# Side-chain replacements in a minibinder for a CinA C-terminal domain

The target is a CinA C-terminal domain-containing protein from an unclassified Helicobacter.

Target sequence: MREDLSKIVIEIFKKSNQTLSIAESCTGGLLSYQFTKISGASNVFVGSVVSYQNLAKMKILGVKKELLDLYSPYSNEVIEAMLQGIMNLTDSTFGLATSGLASGSNFRDIKVGDVFIGFKERNKDSIIIKKEFKGSREEVQLSASNVAIELLYNNIDKKY

Starting binder sequence: QTVTIYIYGKDVEISEEEHREARRLFRAFLRANARDGRGIYLSPETREALEAYEEYRERLAAR

In silico complex, binder last:
């Protein structure tokens, strides 16, 4: 695991007065934990929502029902709406979002191990990727969390 | 150059310009959606924006 990347992001964001919020689904809070386990995270990490069911995506994050019906929760469109929702709730300058299938059965054309991961900087276009992970439920959750942190790290200004 | 996007269960290769237009249409939807607030259903304006995005996606997939 790349344990140091979340710490590096926190240090960068502390120095640049940036903030992070996270909208999770399949990662279950594990992605958020990678930040909150770091001393000093409260200067940077505003908070997160684990929108595990579609109802939570709608009621908490404001993802519209028709978006979920049309594209499913496993889509670029829903990830982007989740990013909009969490960043509007928290006024953070950056956001991450995850949604996918860590275990169980395939869903339509989405296979177990498929995870959509989104990154957004305020006032800039989002970046959304889809990854296929192997392994147990917990391995998929951890792998998706690590890729989300890498996506964030690779797309922020590191001058500090 | 091309970008691969996911439409109706398949990967579709599109140009950078097509990708930029699809994103412009979806951002228009997101702006309308922000004005709707926290309700779970779309207003007519926001539905129109989503339909425009969907029509473009359908044209890209049909090629």
């Amino acid at each position: 695991m790349r344990e140091d990347l979340s710490k590096i992001v926190i240090e960068i964001f502390k120095k640049s007065n940036q903030t992070l919020s996270i909208a999770e689904s399949c990662t279950g809070g594990l992605l958020s934990y990678q930040f909150t386990k770091i001393s000093g995270a409260s200067n940077v990490f505003v908070g997160s929502v684990v929108s595990y069911q579609n109802l939570a995506k709608m009621k908490i994050l404001g993802v519209k029902k028709e978006l979920l019906d049309l594209y499913s929760p496993y889509s670029n469109e829903v990830i982007e709406a989740m990013l909009q929702g969490i960043m509007n709730l928290t006024d953070s300058t950056f956001g991450l979002a995850t949604s996918g299938l860590a275990s169980g059965s395939n869903f339509r054309d989405i296979k177990v191990g498929d995870v959509f991961i989104g990154f957004k900087e305020r006032n800039k276009d989002s970046i959304i990727i889809k990854k296929e992970f192997k392994g147990s439920r917990e391995e998929v959750q951890l792998s998706a969390s690590n890729v989300a942190i890498e996506l964030l790290y690779n797309n922020i200004d590191k001058k500090y | 150059q091309t970008v691969t996007i996911y439409i109706y269960g398949k990967d579709v290769e599109i140009s950078e310009e097509e990708h930029r237009e699809a994103r412009r249409l979806f951002r228009a939807f997101l702006r309308a959606n922000a004005r709707d607030g926290r309700g779970i259903y779309l207003s007519p304006e926001t539905r129109e924006a989503l339909e425009a995005y969907e029509e473009y996606r359908e044209r890209l997939a049909a090629r």

All structures and binding outcomes here are computer predictions, not measurements.

## The binder's helices

The first design makes the replacement F29Y in helix 1 of the binder. The starting design, which serves as the initial reference, has no reliable modelled pose, so no contacts can be assigned to F29. For this binder, F29Y is predicted to help binding, and the design becomes the reference.

The complex now has a defined arrangement, with Y29 resting against the target's L67. Tyrosine keeps the aromatic ring and adds a hydroxyl, which may suit a position that is partly buried and partly exposed to water. The contacts do not show what the hydroxyl itself contributes.

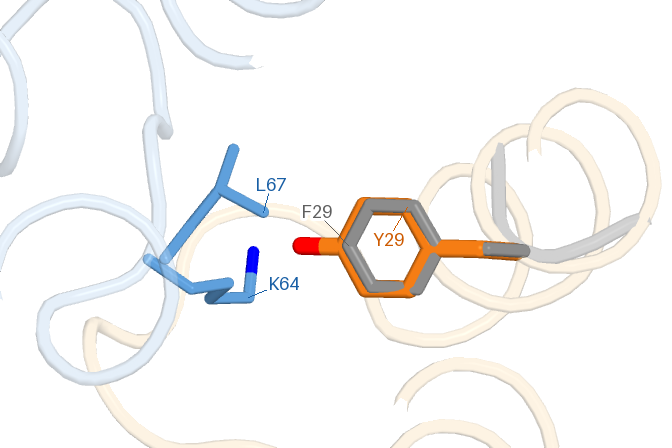
F29Y near target K64 and L67, with the old side chain in gray, the new one in orange and target residues in blue. Throughout, dashed lines are the polar contacts of just the one model drawn; the text goes by what most predictions agree on, which may be fewer bonds.

Next is F26L, one turn earlier in the same helix. In the reference, the binder's F26 lies against target L67, E77 and E80. If the binder takes on F26L, its predicted engagement with the target is severely impaired. The model no longer places it with any certainty, and F26 stays. Leucine is hydrophobic too, but it probably lacks the reach and flat face needed to cover L67 and the aliphatic parts of the glutamates together.

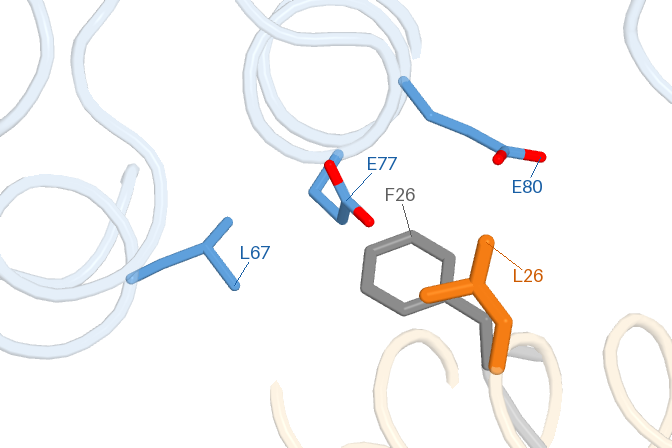
F26L overlaid on the reference pose, with target L67, E77 and E80.

Y29A cuts the binder's side chain beside target L67 down to a methyl group. Incorporating Y29A is expected to reduce affinity sharply. No dependable pose remains, and Y29 is retained. Alanine favors helices, so the likelier cause is the loss of the ring that lay against the leucine.

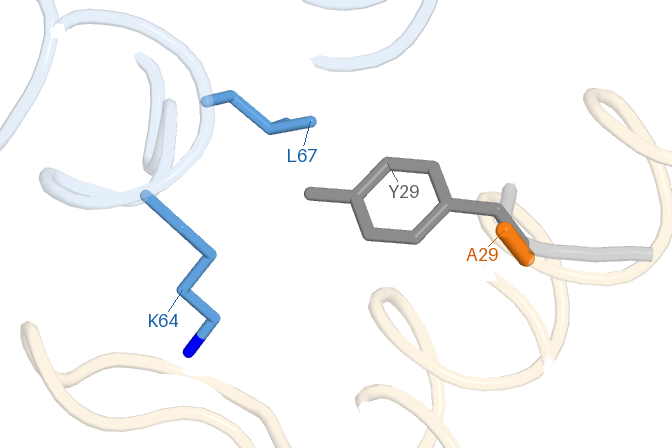
Y29A with target K64 and L67.

In helix 2, R47E reverses the charge of a binder residue that forms a salt bridge with target E66. The replacement seems, in the model, to hurt binding badly. The binder loses its defined placement, so the reference keeps R47. A glutamate would remove the ion pair and put a negative charge next to E66, and either effect could contribute.

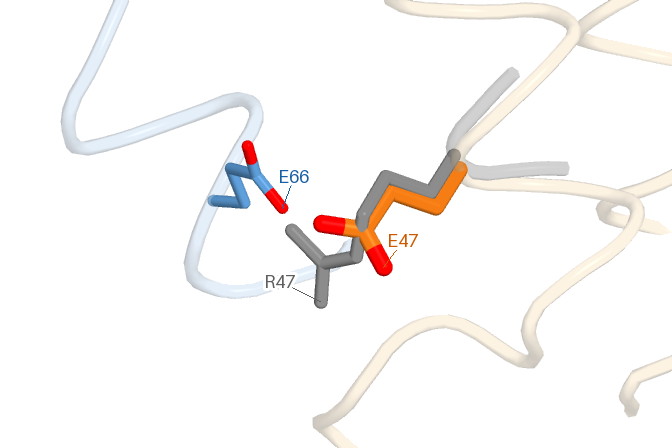
R47E with target E66.

Y29D returns to the binder's helix 1, putting a short acid in place of the ring that touches target L67. Swapping in Y29D leaves a far weaker predicted binder, with no settled pose, and Y29 stays. Aspartate offers little nonpolar surface to a leucine, and its charge is costly to shield from water. Since alanine fares badly too, the missing ring may be explanation enough.

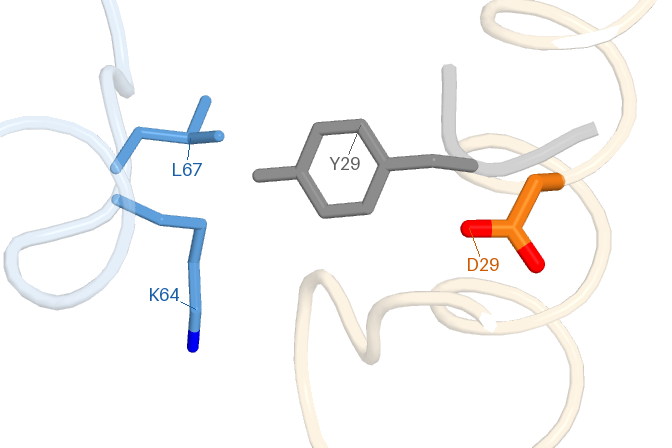
Y29D with target K64 and L67.

## The loop and strand 1

Y41H falls in the binder's loop between the helices, where Y41 only grazes target K64 and K65. With Y41H, the binder is predicted to bind the target more avidly. This design, F29Y+Y41H, becomes the reference.

H41 sits against target K65 and E66 and hydrogen-bonds to E66. Contacts appear elsewhere as well: the backbone of binder L42 hydrogen-bonds to E66, while binder L50 and E54 meet target L67 and L70, respectively. The smaller, polar imidazole plausibly fits this charged surface better, letting the loop and helix 2 settle against the target together.

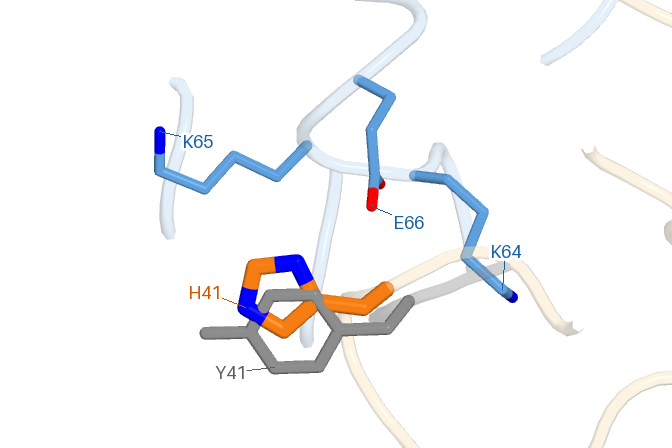
Y41H with target K64, K65 and E66.

Y6R changes strand 1 of the binder, where Y6 hydrogen-bonds to target D109 and leans on I110. The prediction for this binder is that Y6R helps binding, and it is carried forward in the reference alongside F29Y+Y41H.

R6 forms a salt bridge with D109. The packing against I110 disappears, as does a hydrogen bond from the backbone of binder G9 to D109. A flexible, positively charged side chain is a natural partner for an aspartate on a target loop, and the charge pairing apparently outweighs those losses.

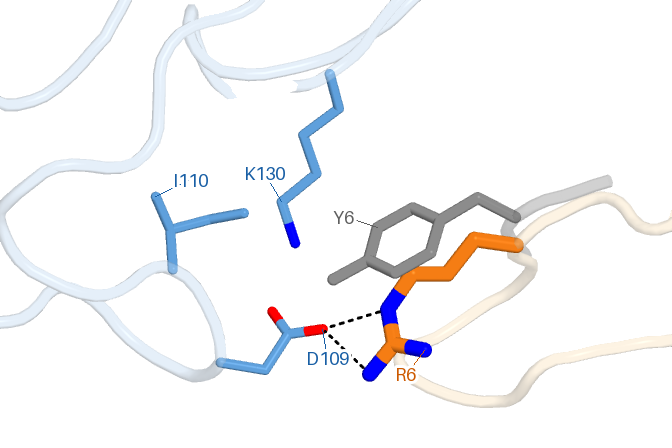
Y6R with target D109, I110 and K130.

## Inner and outer faces of the helices

R57E reverses a charge late in the binder's helix 2. R57 lies along target Y71 and forms a salt bridge with E77. If the binder takes on R57E, its engagement with the target will likely be greatly impaired, according to the model. The pose becomes uncertain and R57 is kept. Arginine can lie against an aromatic ring while pairing with an acid, whereas glutamate is shorter and would probably be repelled by E77.

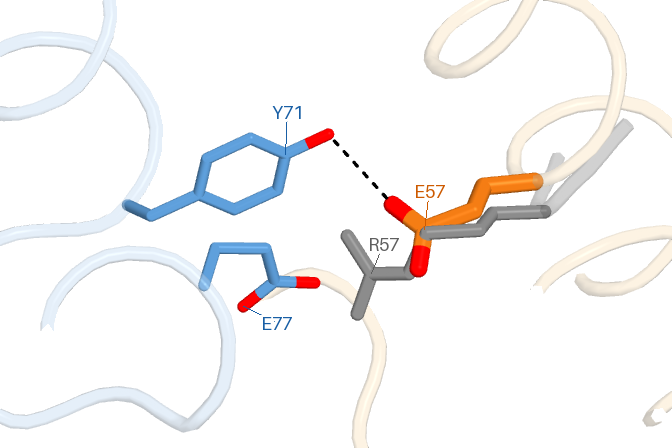
R57E with target Y71 and E77.

E58K reverses the charge of the next binder residue, which has no persistent contact with the target. Incorporating E58K is predicted to boost affinity, and the reference becomes F29Y+Y41H+Y6R+E58K.

K58 makes no persistent contact either, so the contacts do not explain the gain. One possibility is a longer-range electrostatic benefit, since this end of helix 2 lies near an acidic part of the target that includes E77.

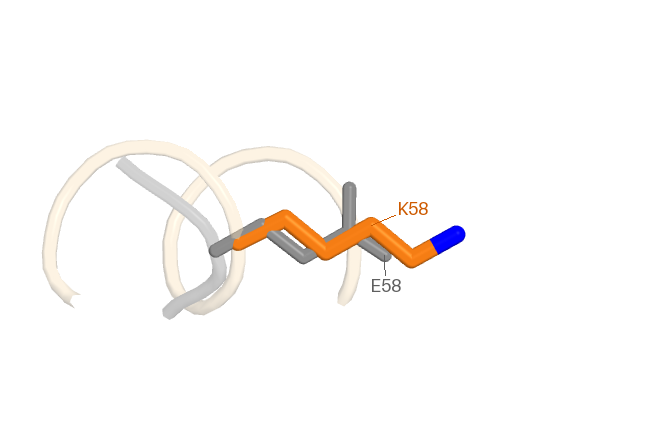
E58K, with no target residue near enough to be drawn.

L30F enlarges a residue in the binder's helix 1 that nestles against target E80 and Q84 and has a backbone hydrogen bond to Q84. In the model, L30F seems to hurt binding substantially, and the reference keeps L30.

F30 still touches E80 and Q84 and adds target A81, but the backbone hydrogen bond is gone. So are the salt bridge from binder R23 to E80, the packing of F26 on L67, and the hydrogen bond from N33 to K64. The ring may be too bulky for the site and shift the helix, so that a local gain costs contacts on either side.

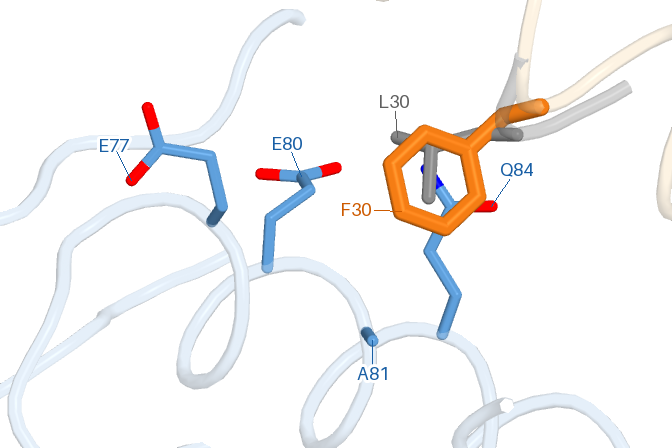
L30F with target E77, E80, A81 and Q84.

A22R puts a long, charged side chain at a binder position in helix 1 that makes no lasting target contact. Swapping in A22R leaves a binder predicted to be about as good as the reference, and it is not carried forward. R22 also finds no partner on the target. Together with E58K, this suggests that the effect of added positive charge depends on where it goes.

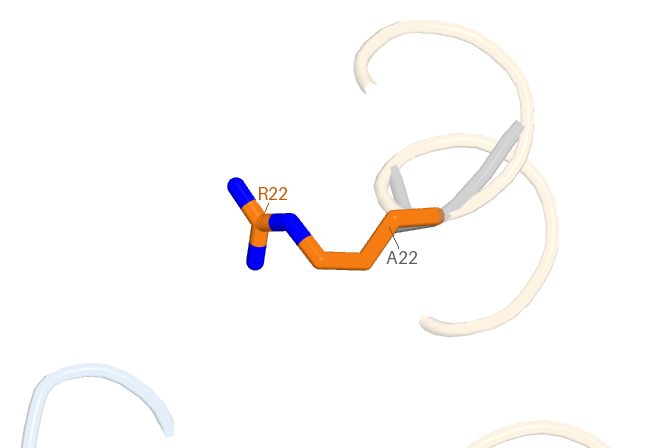
A22R, with no target residue within drawing range.

## The loop between the helices

I40Y replaces a binder residue whose side chain sits against target M58 and K59, and whose backbone hydrogen-bonds to the backbone of K65. With I40Y, the model suggests the binder may well bind the target less avidly, so I40 stays.

Y40 preserves all of those local contacts, but binder L50 loses touch with target L67. Accommodating the larger ring may tilt the binder enough to loosen helix 2. As with L30F, the visible cost includes packing some distance from the replacement.

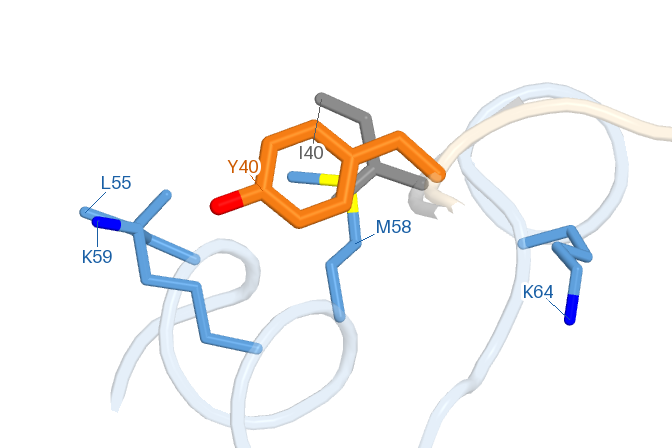
I40Y with target L55, M58, K59 and K64.

L42R is two positions further along the binder's loop. L42 packs against target K64 and E66, and its backbone hydrogen-bonds to E66. For this binder, L42R is computed to hinder binding severely. No trustworthy pose emerges, and L42 is retained. Although arginine could in principle pair with E66, it would also bring positive charge close to K64. Leucine probably suits the aliphatic stems of these residues and may help hold the loop in shape.

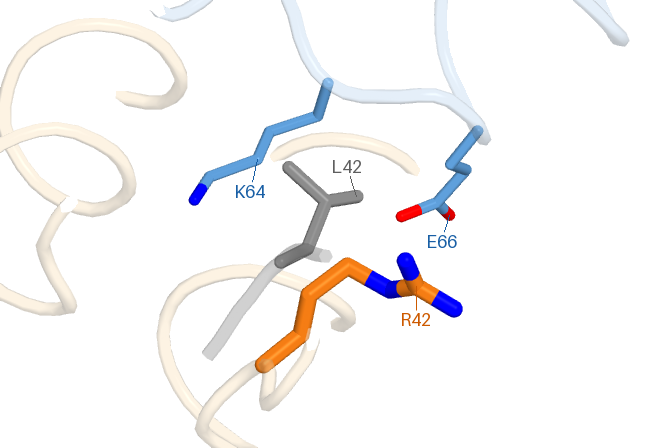
L42R with target K64 and E66.

## Helix 1 and the N terminus

Y29Q puts a neutral, polar side chain in place of the binder's tyrosine against target L67. If the binder takes on Y29Q, its engagement with the target is expected to be heavily impaired. The model cannot settle on a placement, and Y29 remains.

Glutamine can form hydrogen bonds but has no ring, while the original phenylalanine has the ring without a polar tip. Neither gives a reliable pose in the designs tested, nor does alanine or aspartate. The position appears to need the ring and hydroxyl together.

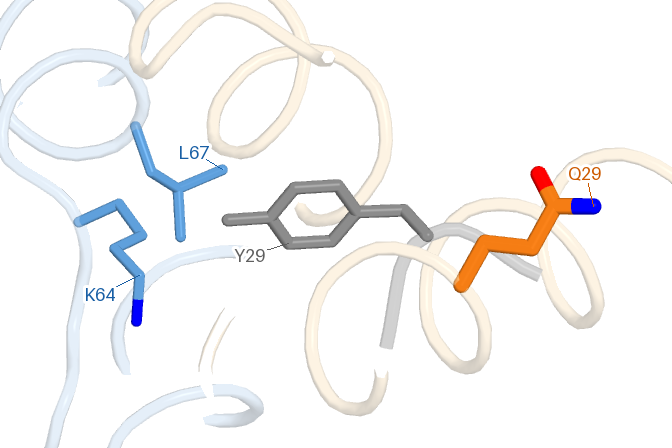
Y29Q overlaid on the reference pose, with target K64 and L67.

Q1G removes the side chain of the binder's first residue, which has no regular contact with the target. Incorporating Q1G is not expected to alter affinity appreciably, and the reference is unchanged. G1 likewise stays clear of the target, as fits a chain end outside the interface.

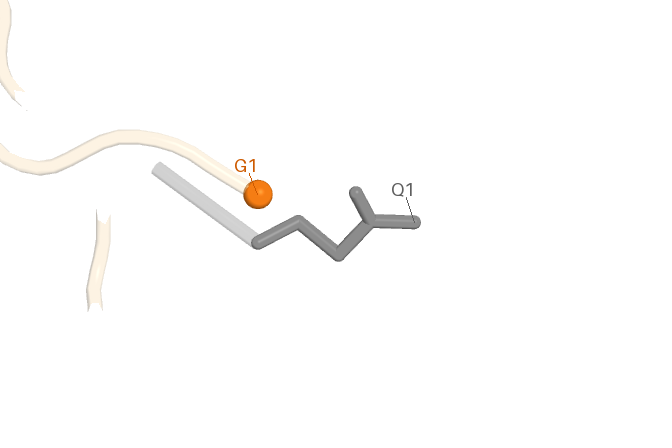
Q1G, with no target residue close enough to show.

A34H enlarges a residue in the binder's helix 1 that only brushes target Q84 and N88. The replacement seems to matter little for predicted binding and is not adopted. H34 does gain a hydrogen bond to N88. At the rim of an interface such a bond competes with water, which may be why it brings no clear benefit.

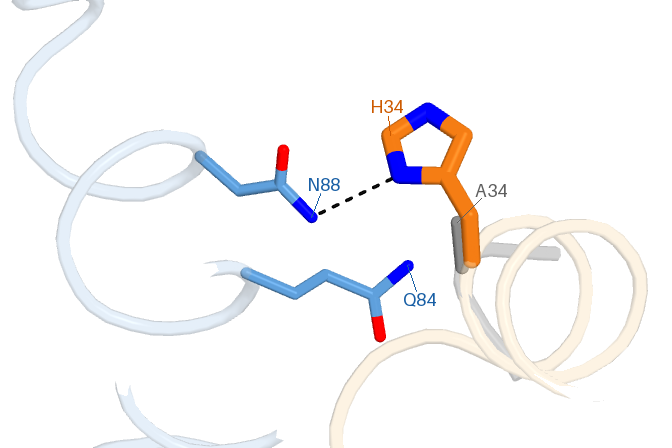
A34H with target Q84 and N88.

## The interface as a whole

The best design overall is F29Y+Y41H+Y6R+E58K. Its predicted binding is far better than that of the starting design, and its interface is modelled with confidence.

Final binder sequence: QTVTIRIYGKDVEISEEEHREARRLFRAYLRANARDGRGIHLSPETREALEAYEEYRKRLAAR

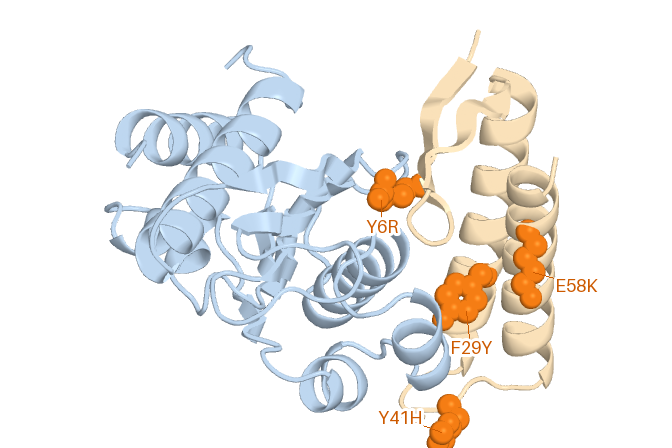
The final complex, with the target in pale blue, the binder in pale orange and the side chains that differ from the start as orange spheres.

The predictions favor a binder that covers the target's L67 with hydrophobic side chains. Binder F26 and Y29 do this from helix 1, and L50 joins them from helix 2. Position 26 prefers phenylalanine to leucine, and position 29 favors tyrosine over every alternative tried. Nearby, leucine at 30 fits against target E80 and Q84.

Around this patch, the predictions favor arginines facing the target's acids: binder R47 with E66, R57 with E77, and R6 with D109. The model also pairs binder R23 with E80 and D125, and R27 with D125, and places binder Y53 and E54 against target Y71, though none of these positions is varied. Lysine is favored over glutamate at binder position 58, without a direct contact.

In the binder's loop, the favored pattern is aliphatic I40 and L42 flanking a polar H41. These residues sit on target M58, K59 and the stretch from K64 to E66, where the loop's backbone also makes hydrogen bonds.

The changes to avoid, by these predictions, are losing the rings beside L67, placing acids opposite E66 or E77, putting aromatic bulk at binder positions 30 or 40, and putting arginine at 42. The replacements tried at binder positions 1, 22 and 34 are tolerated but offer no clear predicted gain.